Researcher: The target is a DUF2147 domain-containing protein from Uliginosibacterium sp., possibly just one domain of it. The site spans strands, loops and a short helical stretch. The binder is an 87-residue minibinder.

Target: MKDRSVFVRMALALGLALGSLTASAAFDGVWRTEEGTLYRVGPCNDGWCAVYLGFGGLNSAREGCGMLLASGLRPEGESWLRGGKANSTEAGKEPKISIHALSAEKLEILLFEKHESQAERMLVQREVQHSGRCEK

Starting binder: NSSDDSDELLKELYRELYRLLIYLELSASYVDKKQLEIIKNYVEELAKSKTETSIKILKIFKKLEKSKDKKEKKKYIVEILKLIESQ

In silico complex, binder last:
Amino acid sequence: MKDRSVFVRMALALGLALGSLTASAAFDGVWRTEEGTLYRVGPCNDGWCAVYLGFGGLNSAREGCGMLLASGLRPEGESWLRGGKANSTEAGKEPKISIHALSAEKLEILLFEKHESQAERMLVQREVQHSGRCEK
Amino acid sequence: NSSDDSDELLKELYRELYRLLIYLELSASYVDKKQLEIIKNYVEELAKSKTETSIKILKIFKKLEKSKDKKEKKKYIVEILKLIESQ
């Protein structure tokens, strides 16, 4: 009986470790908008970041590749990154960003000024054929 | 010489359109009218050549000007960028 209990506890610990990996993997990767914009979402010096990679179907995207779009995102539960700040060209504006993992293949990006419920929402699909690097 | 001038104008148009595309990724609030006027000037200067490409670019730019939301604007910007890349 105690041997089965130890085995069950080891299996649960392994499952939790795998769950942690899949939770982290829920956000990390390359993502594409409906219109073709490519982002890298991943860990950075300030929590989690979103970085511009370019636009699918354009041959040259050297300008702007690697540009920081958002930073300071922090995990909240298994399906959210919150507390992020989006980069902005407007003086005095501090747009906020949240990212919602809808599935392993889909994120919803929320951009808002005051209330997350009023966010501009953007769906992104996981992109598996992009290196995640700025080339050419 | 006029070929070189057209190539330079296409490069400048590409650069400005790509800057606008990036800024639309950064902000949800507005498109800078001053930036659009710069792009419009490049599009109209290109259209003086009356090439098939310059006329296509002008048509798409007019749709860009009339578009209501950021997603539509991005779509039209990319259409123009792809046309320039095909040159």
């Amino acid at each position: 009986m105690k041997d089965r209990s130890v085995f069950v506890r080891m299996a649960l610990a392994l499952g939790l470790a795998l769950g942690s990996l899949t939770a982290s993997a829920a956000f990390d990767g390359v993502w594409r908008t409906e219109e073709g914009t490519l982002y890298r979402v991943g860990p950075c010096n300030d929590g989690w970041c979103a970085v511009y990679l370019g636009f699918g179907g354009l041959n040259s995207a050297r300008e702007g590749c690697g540009m920081l779009l958002a930073s300071g995102l922090r995990p909240e539960g298994e399906s959210w990154l919150r507390g992020g700040k989006a980069n902005s060209t407007e003086a005095g504006k501090e747009p906020k960003i949240s990212i919602h993992a809808l599935s392993a293949e889909k994120l919803e990006i929320l951009l808002f000024e005051k209330h997350e419920s009023q966010a501009e929402r953007m769906l992104v699909q996981r992109e598996v054929q992009h290196s995640g690097r700025c080339e050419k | 010489n006029s070929s070189d001038d057209s190539d330079e104008l296409l490069k400048e148009l590409y650069r400005e359109l790509y800057r606008l595309l990036i800024y639309l990724e950064l902000s949800a609030s507005y498109v800078d009218k001053k930036q659009l006027e710069i792009i419009k000037n490049y599009v109209e200067e290109l259209a003086k050549s009356k090439t098939e490409t310059s006329i296509k670019i002008l048509k798409i730019f007019k749709k860009l000007e009339k578009s209501k939301d950021k997603k539509e604007k991005k779509k039209y910007i990319v259409e123009i960028l792809k046309l320039i890349e095909s040159q």

Modeller: All structures and binding effects here are computed predictions, not experimental measurements. Each step is compared with the parent sequence, the best binder so far.

Researcher: What happens with Leu26 to Arg in helix 1, plus Val78 to Leu, Leu81 to Ile and Glu85 to Leu in helix 4?

Modeller: They are predicted to weaken binding, so the parent stays. No reliable pose emerges. Leu26 originally rests against target Met67 and Leu69, which may suit a charge poorly, and leucine cannot replace Glu85's side-chain hydrogen bonds to the target backbone.

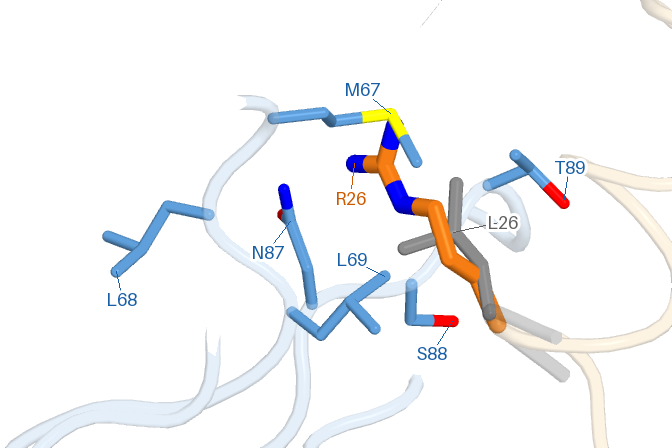
Leu26 to Arg overlaid on the parent pose near target Met67, Leu69 and Asn87, with the old side chain gray, the new orange and target residues blue. Dashes in these pictures mark polar contacts in a single prediction; only those that persist from model to model count as bonds in the text.

Researcher: And Glu25 to Asp, Lys71 to Arg, Lys82 to Asn and Glu85 to Lys?

Modeller: The modelled interaction gets weaker, and the set is dropped. The parent's Glu25 hydrogen-bonds to target Thr37 and Tyr39, and Lys71 pairs with target Glu34. The variant's placement is uncertain, so the cause is unclear.

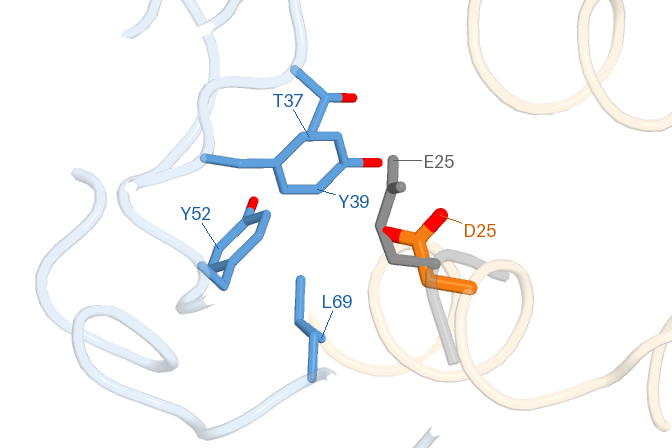
Glu25 to Asp overlaid on the parent pose near target Thr37, Tyr39 and Tyr52.

Researcher: What about Arg15 to His with Lys82 to Trp?

Modeller: This pair is predicted to weaken binding and is discarded. Lys82 lies against target Gly57 and Leu58, where tryptophan may fit badly, but without a dependable pose that is a guess.

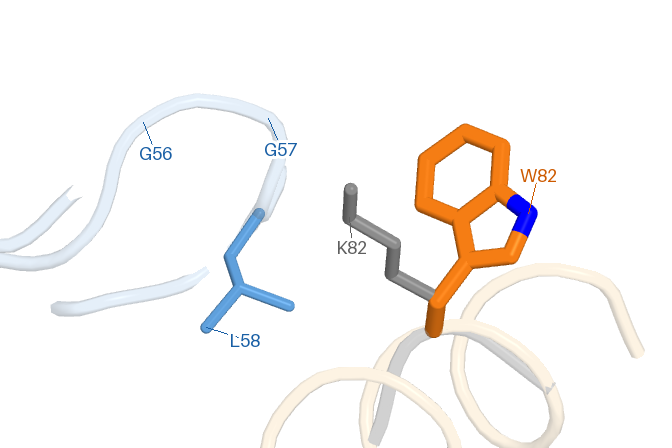
Lys82 to Trp overlaid on the parent pose near target Gly57 and Leu58.

Researcher: Leu26 to Ala alone?

Modeller: The modelled interaction gets weaker, so leucine stays. The variant has no trustworthy pose; this parent may depend on Leu26 reaching target Met67, Leu69 and Asn87.

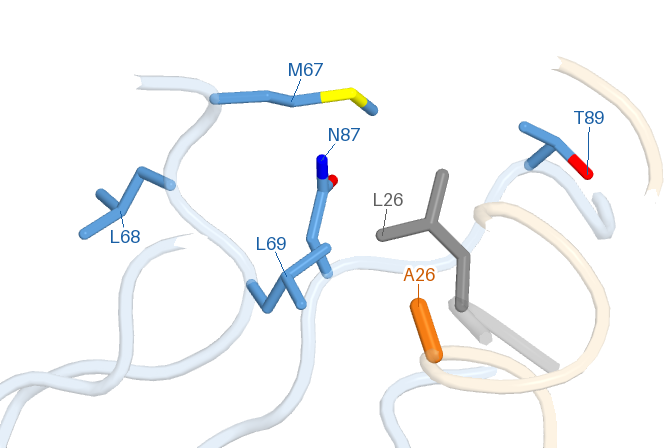
Leu26 to Ala near target Met67, Leu69 and Asn87.

Researcher: How do Tyr18 to Ala, Tyr23 to Asn, Glu25 to Asp and Leu81 to Phe fare?

Modeller: Together they are predicted to strengthen binding, and all enter the parent sequence. The binder shifts. Ala18 gives up tyrosine's hydrogen bond to target Tyr52 but still touches it. Asn23 turns packing on target Thr89 into a hydrogen bond, and Phe81 meets target Phe55 instead of Leu58. Asp25 keeps the bond to target Tyr39, though near the like-charged Glu35. The credit is shared.

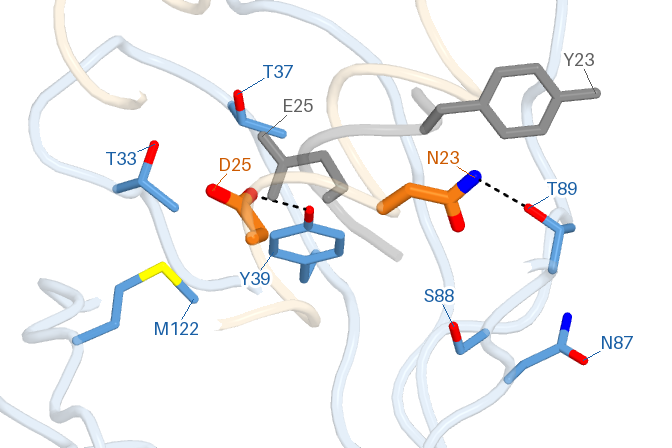
Glu25 to Asp and Tyr23 to Asn near target Thr37, Tyr39, Thr89 and Met122.

Researcher: Next, Val78 to Glu in helix 4?

Modeller: The modelled interaction gets stronger, and Glu78 is kept. Both side chains lie against target Phe55, so the gain may be indirect: binder Leu21 picks up target Tyr52 and Phe55, and Asp25 bonds to target Thr37, although Lys70 loses its salt bridge to target Glu120.

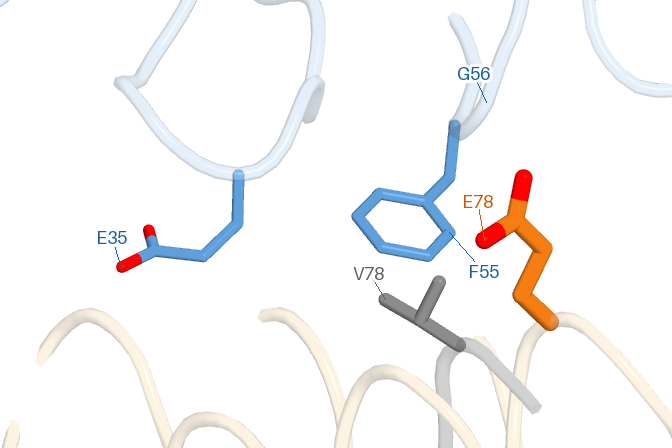
Val78 to Glu near target Glu35 and Phe55.

Researcher: Tyr14 to Ala with Leu26 to Ala, both in helix 1?

Modeller: They are predicted to strengthen binding greatly, and both carry forward. Ala14 keeps target Glu63 but loses Ala61. Position 26 trades target Leu69, Ala86 and Leu111 for Asn87 and Ser88. Binder Asn23 and Ser27 gain hydrogen bonds to the target's Thr89 backbone and Ser88, Lys70 regains its salt bridge, and Asp25 leaves target Glu35 and Thr37. Smaller side chains may let the helix settle against the target loop. Ala26 alone lost ground earlier, so its value seems to depend on context.

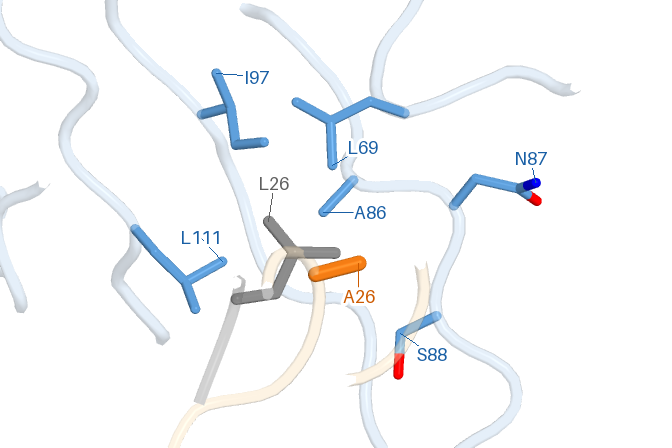
Leu26 to Ala near target Leu69, Asn87, Ser88 and Leu111.

Researcher: Asn23 to Ser?

Modeller: Predicted binding is about the same, and Asn23 stays. The shorter serine loses the hydrogen bonds to target Thr89, so they appear dispensable.

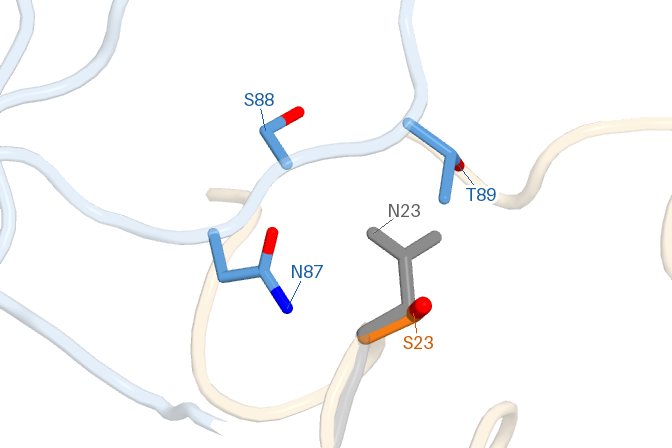
Asn23 to Ser near target Ser88 and Thr89.

Researcher: Ala18 to Ile with Ala26 to Ile?

Modeller: The modelled interaction gets weaker; both alanines remain. Ile18 adds target Ala61, Gly64 and Met67, while Ile26 moves to target Leu69 and Ala86. But binder Ser27 and Asn23 lose bonds to the target loop, and Asp25 nears target Glu35 again. The bulk may push the helix out of place.

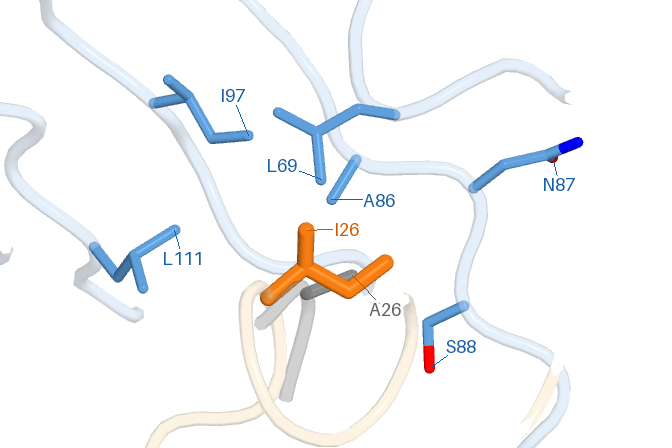
Ala26 to Ile near target Leu69, Ala86, Asn87 and Ser88.

Researcher: Ala18 to Phe on its own?

Modeller: It is predicted to weaken binding sharply and is rejected. No convincing pose is found. In this arrangement, alanine's spot against target Tyr52 probably lacks room for a ring.

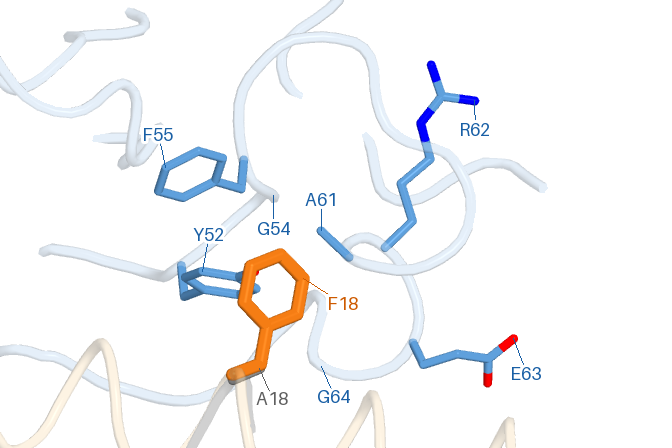
Ala18 to Phe overlaid on the parent pose near target Tyr52, Phe55 and Ala61.

Researcher: Ser2 to Asp and Lys11 to Asp, early in helix 1?

Modeller: The modelled interaction hardly changes, and the parent stands. Position 2 makes no lasting target contact. Asp11 touches target Glu63 as lysine does, and the like charges seem tolerated at this edge.

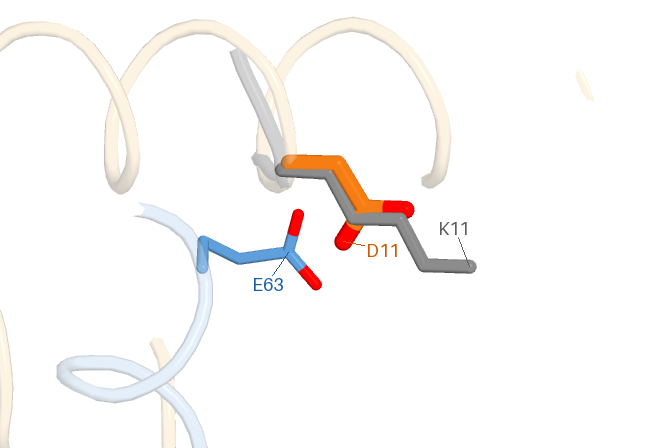
Lys11 to Asp beside target Glu63.

Researcher: Ile22 to Arg with Ala26 to Leu?

Modeller: The modelled interaction gets much weaker, so neither is kept. The pose moves. Arg22 bonds to the backbone of target Asn87 but abandons Ile22's contacts with target Tyr52 and Met67. Leu26 swaps the target loop for Leu111 and Met122. Lost hydrophobic packing and added bulk could both contribute.

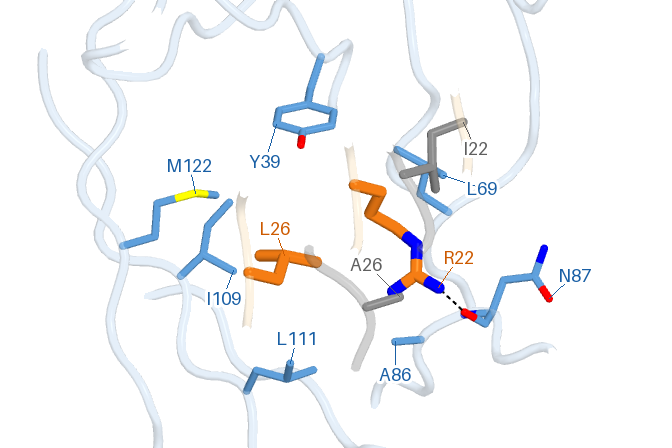
Ile22 to Arg and Ala26 to Leu near target Leu69, Asn87, Leu111 and Met122.

Researcher: Arg19 to Lys, plus Ser27 to Ala just past helix 1?

Modeller: The pair is predicted to weaken binding substantially and is set aside. Lys19 still lies on target Met67, but Ala27 has no hydroxyl to bond with target Ser88, and binder Phe81 loses target Ser60. The missing hydroxyl is a plausible cause, though Lys19 may matter too.

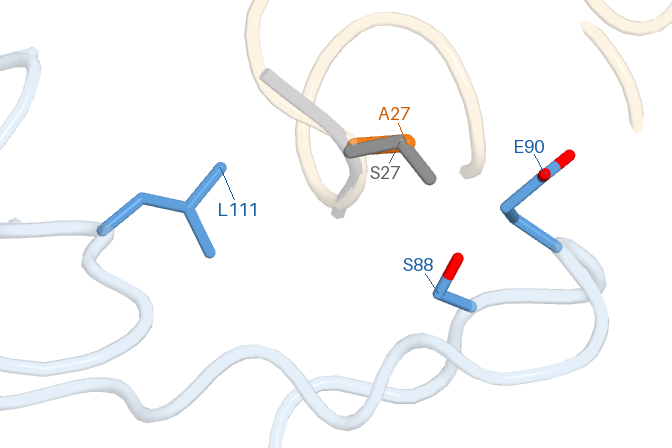
Ser27 to Ala near target Ser88, Glu90 and Leu111.

Researcher: Leu21 to His?

Modeller: Predicted binding is essentially unchanged, so Leu21 remains. Histidine keeps target Thr37 and Phe55 and adds a hydrogen bond to Tyr52, perhaps offsetting contacts lost by binder Arg15, Asn23 and Ala26.

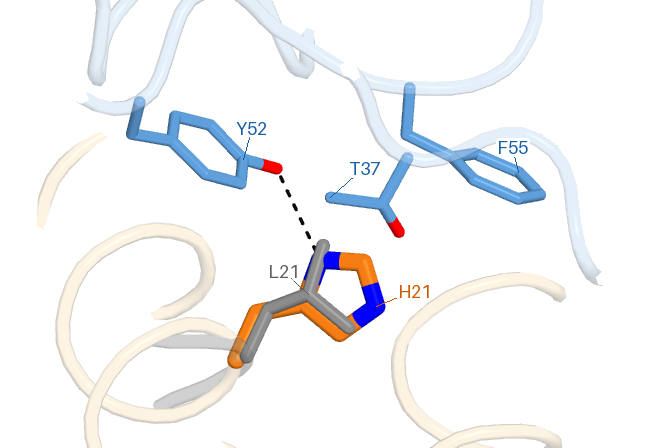
Leu21 to His near target Thr37, Tyr52 and Phe55.

Researcher: Lys74 to His and Phe81 to His, in helix 4?

Modeller: These are predicted to weaken binding severely, and the parent is retained. His74, probably neutral, loses lysine's salt bridge to target Glu35. Phe81 covers target Phe55, Ser60 and Ala61, whereas the smaller, more polar His81 only grazes Ala61. Either loss could matter.

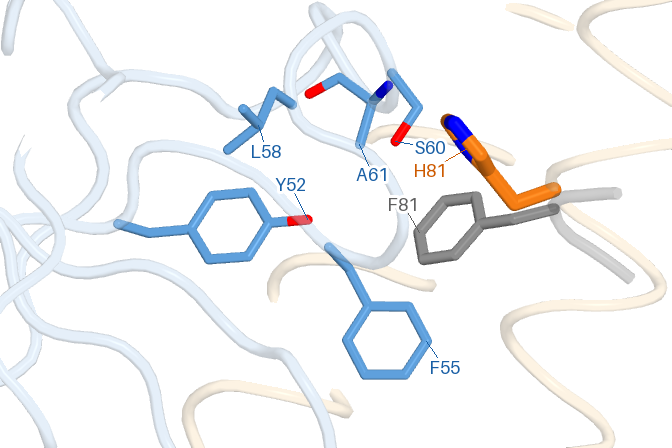
Phe81 to His near target Phe55, Ser60 and Ala61.

Researcher: What does Ile22 to Leu do?

Modeller: The modelled interaction gets far weaker, and isoleucine stays. Ile22 touches target Tyr52, Met67 and Leu69; leucine keeps only Leu69. They are equal in size and both hydrophobic, so the position of the branch seems to matter.

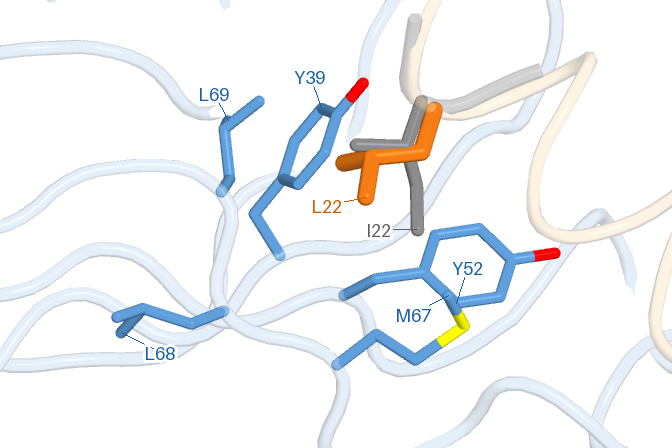
Ile22 to Leu near target Tyr52, Met67 and Leu69.

Researcher: Ala14 to Gln, Arg19 to Lys, Leu21 to Phe and Asp32 to Ser?

Modeller: The set is predicted to weaken binding and is not adopted. Gln14 adds target Ser60 and Lys19 holds target Met67, but Phe21 loses target Thr37. In the binder's loop, Ser32 lacks aspartate's bond to target Thr89, and Ser27 lets go of target Ser88. No single substitution can be blamed.

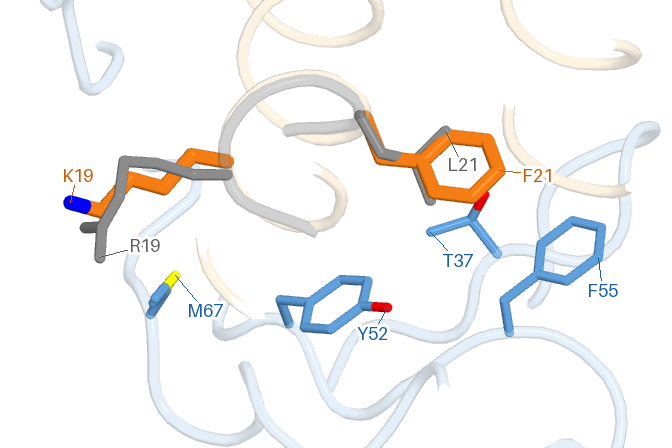
Leu21 to Phe and Arg19 to Lys near target Thr37, Phe55 and Met67.

Researcher: Arg19 to Lys, Leu21 to Gly, Ile22 to Thr and Lys70 to Gly?

Modeller: The modelled interaction gets much weaker, leaving the parent in place. The pose is unresolved. These substitutions strip hydrophobic surface from positions 21 and 22 and remove the charge paired with target Glu120; the glycines may also loosen the helices.

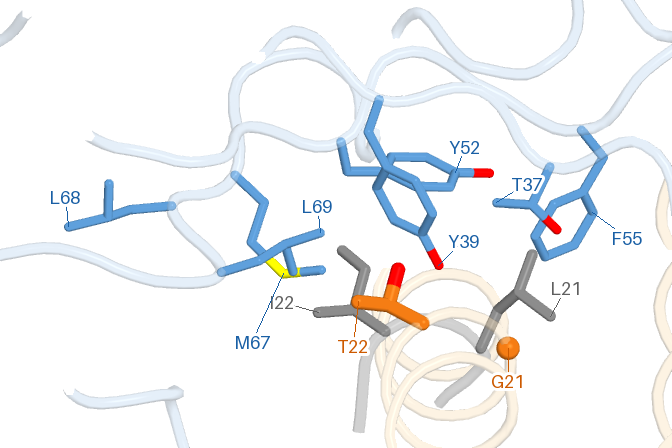
Ile22 to Thr and Leu21 to Gly overlaid on the parent pose near target Tyr52, Phe55 and Met67.

Researcher: Arg15 to Lys?

Modeller: Predicted binding holds about level, and Arg15 stays. Lysine still touches target Glu63 but loses the salt bridge and the contact with target Met67, so neither looks essential.

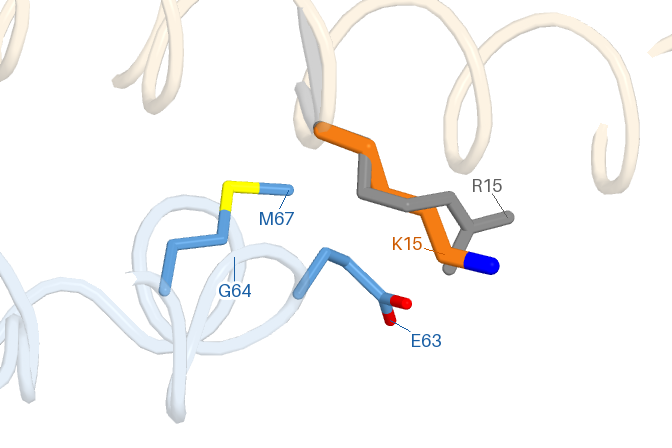
Arg15 to Lys near target Glu63 and Met67.

Researcher: Which design is best overall?

Modeller: The parent sequence formed by adding Ala14 and Ala26, which also carries Ala18, Asn23, Asp25, Glu78 and Phe81. Its predicted binding is far stronger than the starting binder's, with a confidently modelled interface.

Final binder: NSSDDSDELLKELARELARLLINLDASASYVDKKQLEIIKNYVEELAKSKTETSIKILKIFKKLEKSKDKKEKKKYIEEIFKLIESQ

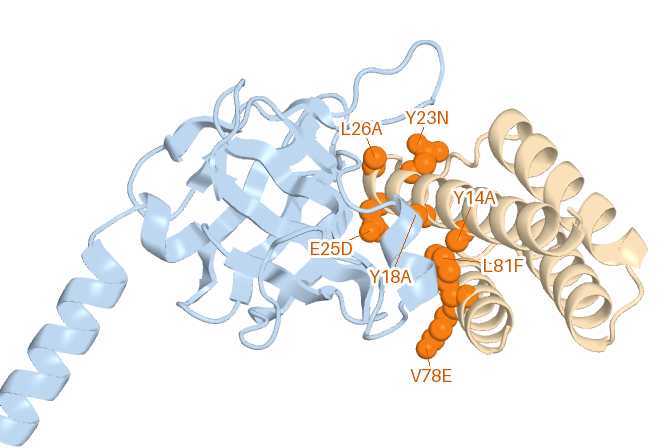
The whole final complex, target pale blue and binder pale orange, with side chains that differ from the start as orange spheres.

Researcher: So what does this target want from a binder?

Modeller: The predictions favor hydrophobic packing flanked by small side chains. Ile22, against target Tyr52, Met67 and Leu69, has the clearest support, along with Ala18 beside target Tyr52. Glu78 does better than valine against target Phe55. Grouped substitutions also point to alanine at 14 and 26, Phe81 against target Phe55, Ser27 bonding to target Ser88, and Lys74 pairing with target Glu35.

Binder Lys70 and Lys71 meet target Glu120 and Glu34, Asp25 bonds to target Tyr39, and Glu85 to target Asn59 and Ser60, though their individual worth is untested. Positions 11, 15, 21 and 23 tolerate some change. In this pose, the predictions argue against bulk at 18 or 26, replacing Ile22 even with leucine, and giving up the loop hydrogen bond or helix 4's aromatic and charged contacts.